The target is an NlpC/P60 domain-containing protein from bacteria, in a family best known for enzymes that cut cell-wall peptides. The sequence used here may be one domain of a longer protein.

Target sequence: MTDFLRQLPLRFFEVPYEGSQIPAGDYGLGRGANCQRYAYAVLAYFGVVLPPFRSSDLWSDRVHTKKVEGGFEPLDLMLFGPNDSAYGAHVGLWTGQDGVLHLAKSVGVPAIWSLEQFAERPEYRRLIGAKRVRSLPGK

The site combines three surfaces. A helical stretch offers L115, E116, A119 and E120, a mix of grease and negative charge. Next to it, strand residues R126, L127, I128 and G129 follow the positively charged loop residue R125. A loop from V68 to F72 completes the site, with W94 and D98 nearby.

The binder is a nanobody, a single antibody domain that binds mainly through three loops, CDR1 to CDR3. Residues in both proteins are numbered sequentially along the chain shown.

Starting nanobody: QVQLVESGGGLVQSGDSLRLSCTASGRIGRIILMGWYRQAPGKRRELVADINLRGSTNYADSVKGRFTISRDNTKDTVYLQMNSLKPEDTAVYYCNAQILGERWSYWGKGTQVTVSS

Computed backbone of the complex, before any changes:
């Protein structure tokens, strides 16, 4: 397990999938979450608050995040889909070892999947890319 | 350093077949997904077909039943068999490989496929 997984409270591993719980002004998990809300809530727990981007807005953002071409780091946002389009893309968080923390409808609760496990699913097959939250000044 | 080398493009007539190949060479991490994209002039790049480590394949709807992707188990090589070619298949075909490592995605230089009626 990576260091951030050890620091994440148990309640973050018990969140039920709920598709109507999209990103919003807060990132409360009490009524479940979709994949994006879950990923942003984990980031918020570690002090990183993003606008409530939908996947295509996350992908196009250059203000709060930057694209990562490799050398993924813990908490990098990983986008998956059936093709290169970021519209409706599935979002998870890189754990630091071939593993992505994510909340998917088909699983129903948070899970950690390898990139190969994603590539076995038609809906998640392609890694579209990764986004890294920009560092704060002085960090 | 990873390099992707495509071959097999060319000019053919409608209804003809072509076979593309792509070989990944250099210091290669685990290839998660490998396949083909195409781009016609003035259009966005689109997925054609890909194949993962376990041999599972995926195809764009526009090529299903006509194109077949396969891999050579002894090499880091994939093939695209393109049958019943149409003028609409005219494009530059790019090989892509997704690899866990210092860089996650690699692209070939592309090979032109032109289908005349």
């Amino acid at each position: 397990m990576t260091d951030f997984l050890r620091q994440l409270p148990l309640r973050f591993f018990e969140v039920p999938y709920e598709g109507s719980q999209i990103p919003a002004g807060d990132y409360g998990l009490g009524r479940g979450a979709n994949c994006q809300r879950y990923a942003y809530a984990v980031l918020a727990y570690f002090g990183v608050v993003l606008p409530p981007f939908r996947s295509s807005d996350l992908w196009s953002d250059r203000v709060h995040t930057k694209k990562v071409e490799g050398g993924f780091e813990p908490l990098d946002l990983m986008l998956f889909g059936p093709n290169d389009s970021a519209y409706g893309a599935h979002v998870g968080l890189w754990t630091g070892q071939d593993g992505v923390l994510h909340l998917a409808k088909s699983v129903g609760v948070p899970a950690i999947w390898s990139l190969e496990q994603f590539a076995e699913r038609p809906e998640y097959r392609r890694l579209i890319g990764a986004k890294r939250v920009r560092s704060l000044p002085g960090k | 350093q990873v390099q992707l080398v495509e071959s097999g493009g060319g000019l053919v007539q409608s209804g003809d077949s072509l076979r593309l190949s792509c070989t990944a060479s250099g210091r290669i991490g685990r290839i998660i997904l490998m396949g083909w994209y195409r781009q016609a002039p003035g259009k966005r790049r689109e997925l054609v077909a890909d194949i993962n480590l376990r041999g599972s394949t995926n195809y764009a709807d526009s090529v299903k039943g006509r194109f077949t992707i396969s891999r050579d188990n002894t090499k880091d090589t994939v093939y695209l068999q393109m049958n019943s070619l149409k003028p609409e298949d005219t494009a530059v075909y790019y090989c892509n490989a997704q690899i866990l490592g210092e860089r996650w995605s690699y692209w070939g230089k592309g090979t032109q496929v032109t289908v005349s009626s």

Structures and outcomes alike are computed, by comparing modelled interfaces, and nothing here has been measured. The starting design is the first baseline, and an edit joins the baseline only if it is predicted to improve on it.

## W104Y

Is binding lost with W104Y? No, it's predicted to be preserved, at about the baseline's level. W104 sits in CDR3 of the nanobody, where it packs against the target's E69, F72, L127, I128 and G129. Its side chain also hydrogen-bonds to the backbone of V68, and its backbone pairs with that of E69. Y104 keeps the packing and the backbone pairing, while its side-chain hydrogen bond moves to the backbone of I128. Tyrosine is also aromatic and can hydrogen-bond, which probably explains the close match. The baseline keeps W104.

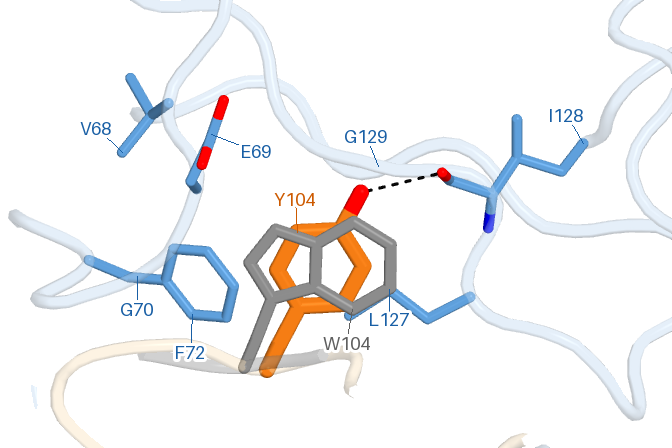
W104Y in close-up, with the old side chain gray, the new one orange, and target residues V68, E69, G70, F72, L127, I128 and G129 blue. Here and below, any dashes link polar atoms that lie close in one sampled model; the text goes by what most predictions agree on, which may be fewer bonds.

## I32T

Is I32T an edit you'd regret ordering, binding-wise? Probably; binding is predicted to get far worse. I32, in CDR1, packs against L115 on the target's helix, one greasy side chain against another. With T32, the model no longer settles on a trustworthy way for the two proteins to dock. Threonine is smaller and more polar, so it is likely a poorer match for leucine. The baseline keeps I32.

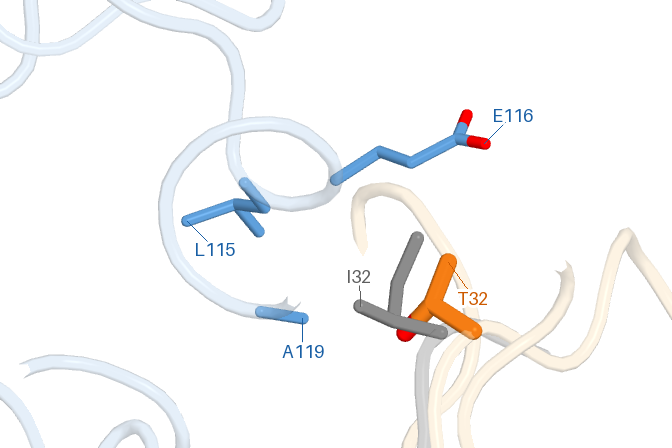
I32T, with the variant laid onto the earlier design's pose, near target residues L115, E116 and A119.

## N96R

Could you check whether N96R gives the target a stronger partner than the baseline? No, a far weaker one is predicted. N96, in CDR3, hydrogen-bonds to the target's R126. With R96, no reliable docking emerges. Asparagine is neutral and can sit comfortably beside an arginine, whereas a second arginine brings like charge to the same spot, and that repulsion may be the problem. N96 stays.

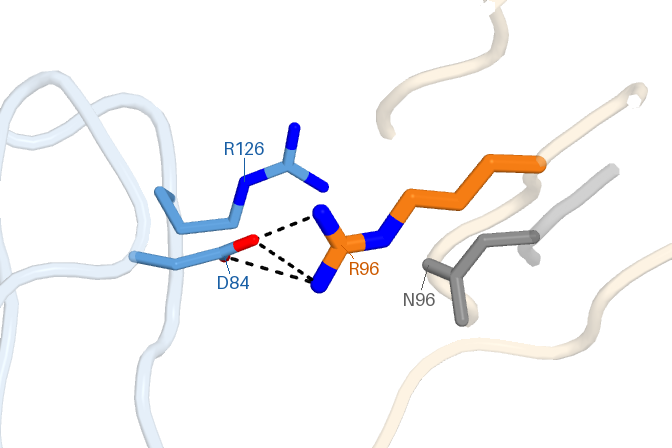
N96R in close-up, with target residues D84 and R126.

## W104H

Is binding lost with W104H? Yes, it's predicted to decline severely. This edit returns to the CDR3 position that packs along E69, F72, L127, I128 and G129. Where Y104 holds on to that packing, H104 leaves the model without a dependable pose. Histidine is aromatic too, but smaller and more polar than tryptophan, so it probably covers this largely greasy surface less well. W104 remains in the baseline.

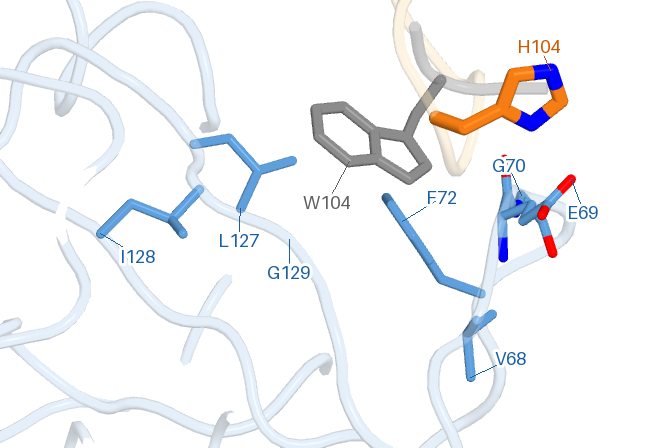
W104H, with the variant laid onto the earlier design's pose, near target residues V68, E69, G70, F72, L127, I128 and G129.

## N58R

Is N58R an edit you'd regret ordering, binding-wise? No, it's predicted to improve binding. N58, in CDR2, packs against the target's R125. R58 still does, despite the like charge, and its side chain adds a hydrogen bond to the backbone of P82. There is a cost nearby: the binder's L33 and Y37 lose their packing on R126, and Y37 also loses its packing on D84. The longer reach to P82 plausibly outweighs both the repulsion and those losses. R58 joins the baseline.

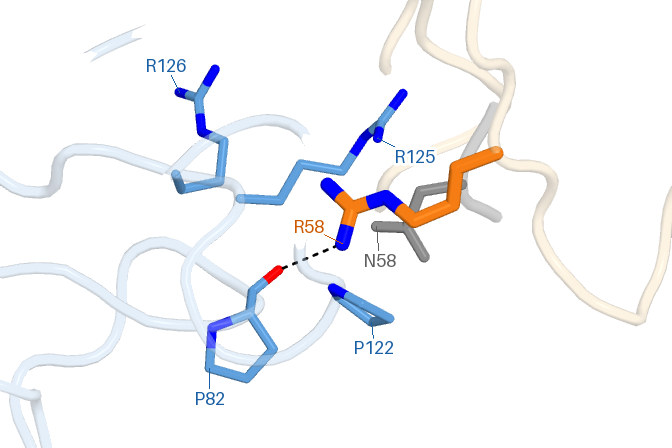
N58R in close-up, with target residues P82, P122, R125 and R126.

## W104Y, with R58 in place

Could W104Y now make a stronger partner than the new baseline? No, a far weaker one is predicted. W104 still pairs with the backbone of E69 and packs on E69, F72 and L127. This time Y104 yields no confident docking, although the same edit roughly matches the original design. The old contacts don't show why the change of background matters so much. Tyrosine's smaller ring may simply leave less to spare. W104 stays.

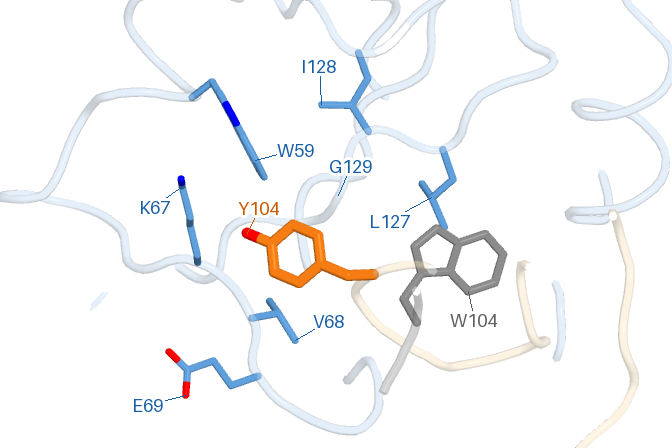
W104Y in the R58 background, with target residues W59, K67, V68, E69, L127, I128 and G129.

## I51V

Is binding lost with I51V? Yes, it's predicted to fall drastically. I51 lies in CDR2 and makes only marginal contact with the target's R125, yet with V51 the model finds no pose it can trust. Valine is just slightly smaller than isoleucine and equally greasy, so the contacts offer no explanation for so large an effect. The baseline keeps I51.

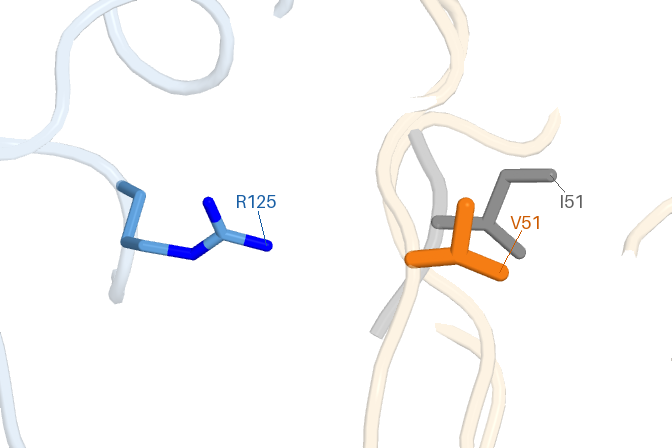
I51V in close-up, with target residue R125.

## L53M

Is L53M an edit you'd regret ordering, binding-wise? No, improved binding is predicted. L53, in CDR2, packs against E116 on the target's helix, and M53 does the same. The listed difference lies elsewhere, where the side chain of the binder's S56 gains a hydrogen bond to R125. Methionine is more flexible than leucine and may fit a little more easily here, but the contacts at position 53 don't prove it. M53 joins R58 in the baseline.

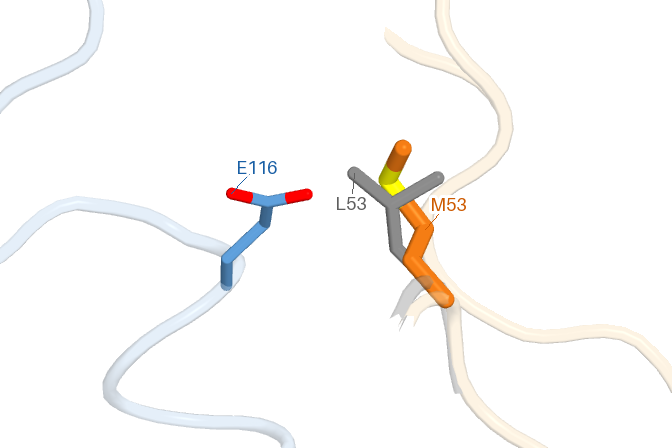
L53M in close-up, with target residue E116.

## W104Y, with R58 and M53 in place

Does W104Y give the target a stronger partner than this baseline? No, again a far weaker one is predicted. W104 pairs with the backbone of E69 and packs on F72 and L127, and Y104 once more leaves no reliable pose. The result agrees with the previous test of this edit, not with the first. The larger tryptophan ring seems the safer cover for this surface, and it stays.

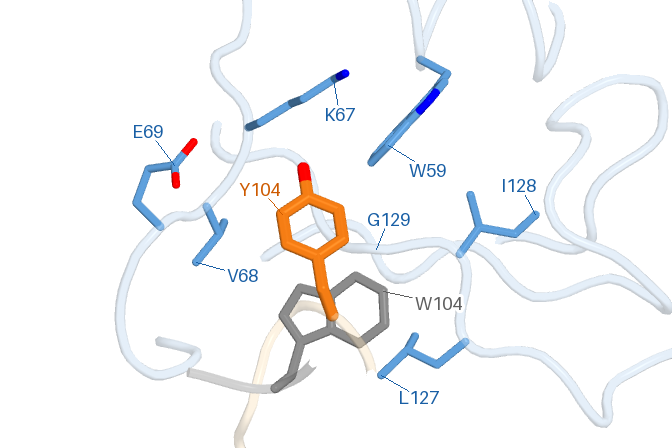
W104Y in the R58 and M53 background, with target residues W59, K67, V68, E69, L127, I128 and G129.

## R58E

Is binding lost with R58E? It's predicted to decline, yes. On paper the edit is tempting, because it puts a negative charge near the target's positive R125. E58 does pack on R125, and on P122 as well, but the side-chain hydrogen bond to the backbone of P82 disappears. That loss may count for more than the improved charge match. R58 stays.

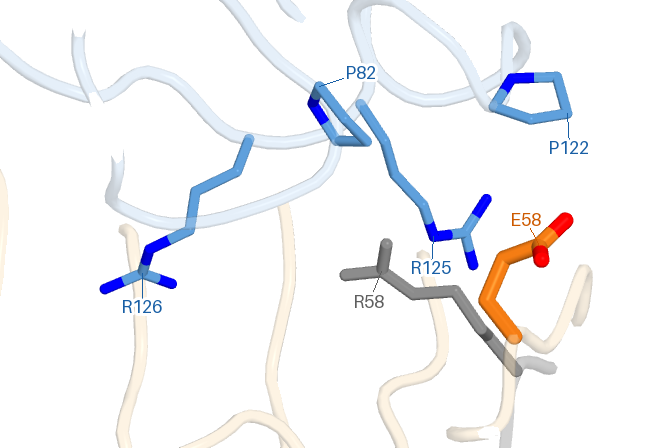
R58E in close-up, with target residues P82, P122, R125 and R126.

## G101S

Is G101S an edit you'd regret ordering, binding-wise? No, binding is predicted to improve. G101, in CDR3, pairs backbone to backbone with the target's G71. S101 loses that hydrogen bond and sits only at the fringe of G70 and G71. Judged by contacts alone, this looks like a step backward, so they don't explain the gain. S101 joins R58 and M53 in the baseline.

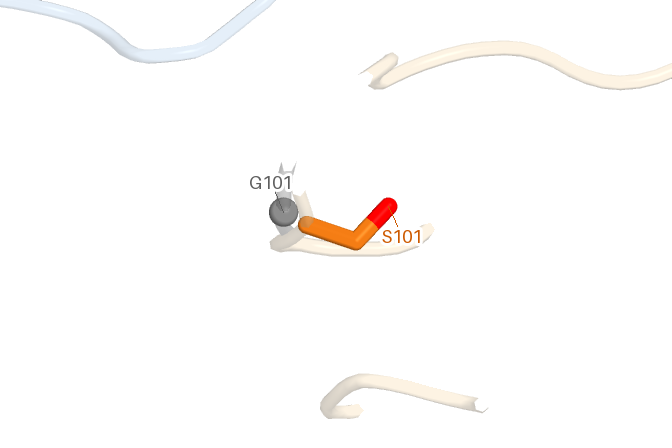
G101S in close-up, where no target residue is close enough to be drawn.

## L100F

Could L100F make a stronger partner than the baseline? No, a weaker one is predicted. L100, in CDR3, nestles among the target's F72, W94, D98 and L115. F100 keeps only its packing on W94. Phenylalanine is bulkier and more rigid, and probably can't fit where leucine touches all four. L100 stays.

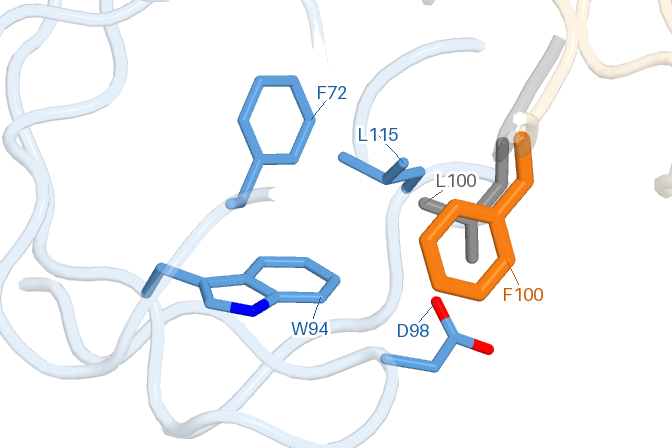
L100F in close-up, with target residues F72, W94, D98 and L115.

## R103V

Is binding lost with R103V? No, it's predicted to hold at about the same level. R103, in CDR3, forms a salt bridge with the target's E69. V103 can't, and it only grazes E69 and G70. Meanwhile the neighboring S101 regains a backbone pairing with G71, which may offset the lost charge attraction. With no gain to carry forward, the baseline keeps R103.

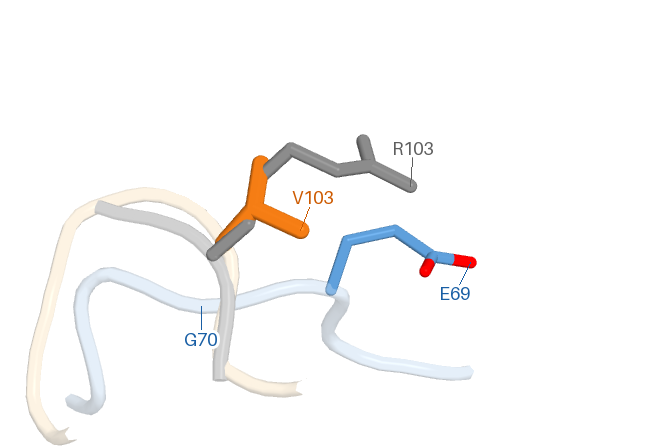
R103V in close-up, with target residues E69 and G70.

## R58N

Is R58N an edit you'd regret ordering, binding-wise? Probably; binding is predicted to get far worse. This restores the starting residue in CDR2. N58 still packs on R125, and the binder's Y37 regains packing on R126, but the hydrogen bond to the backbone of P82 is gone. Asparagine is likely too short to replace it. R58 stays.

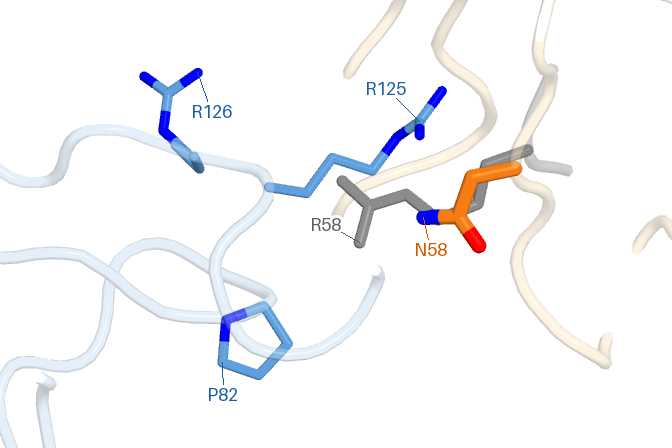
R58N in close-up, with target residues P82, R125 and R126.

## R58Y

Does R58Y give the target a stronger partner than the baseline? No, a far weaker one is predicted. Y58 packs on R125, while L33 and Y37 gain packing on R126 and Y37 adds a hydrogen bond to D84. Against that, Q98 loses its packing on R126, and the bond to P82's backbone vanishes, as it does with E58 and N58. That shared loss is the likeliest reason. The baseline keeps R58.

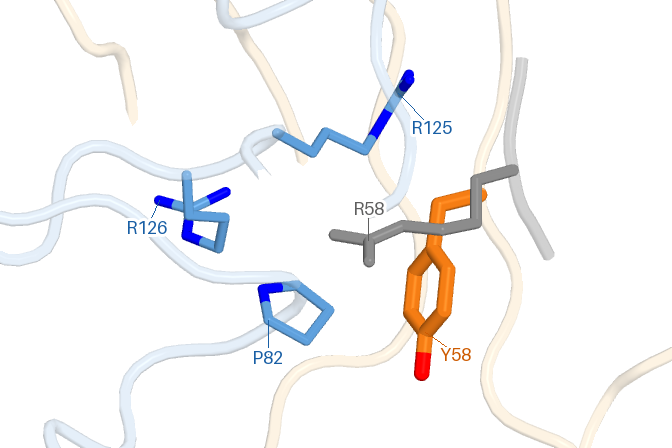
R58Y in close-up, with target residues P82, R125 and R126.

## What this target wants

The overall best design is the starting nanobody with N58R+L53M+G101S, predicted to be far better than the start.

Final nanobody: QVQLVESGGGLVQSGDSLRLSCTASGRIGRIILMGWYRQAPGKRRELVADINMRGSTRYADSVKGRFTISRDNTKDTVYLQMNSLKPEDTAVYYCNAQILSERWSYWGKGTQVTVSS

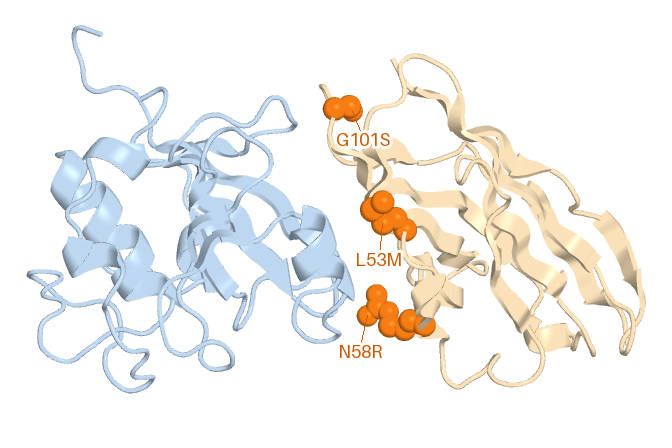
The whole final complex, with the target pale blue, the binder pale orange, and the side chains that differ from the start shown as orange spheres.

The predictions favor a long, hydrogen-bonding arginine at position 58, which reaches the backbone of P82 while lying against R125. Glutamate, asparagine and tyrosine all lose that reach and all do worse, so matching charge with R125 is not enough.

At 104 they favor tryptophan, a broad aromatic cover for the surface around F72 and L127. Histidine fails, and tyrosine holds up only in the original background. Positions 32 and 100 face L115 and suit greasy side chains of the right shape: threonine at 32 and bulky phenylalanine at 100 are both predicted to hurt. At 96, beside R126, neutral asparagine is preferred and an added positive charge is best avoided.

Some preferences come without a clear reason: methionine over leucine at 53, serine over glycine at 101, and isoleucine over valine at 51. Position 103 looks tolerant, since valine does about as well as arginine there. The modelled salt bridges from D50 to R125 and from R54 to E120 look worth keeping, though no edit here tests them.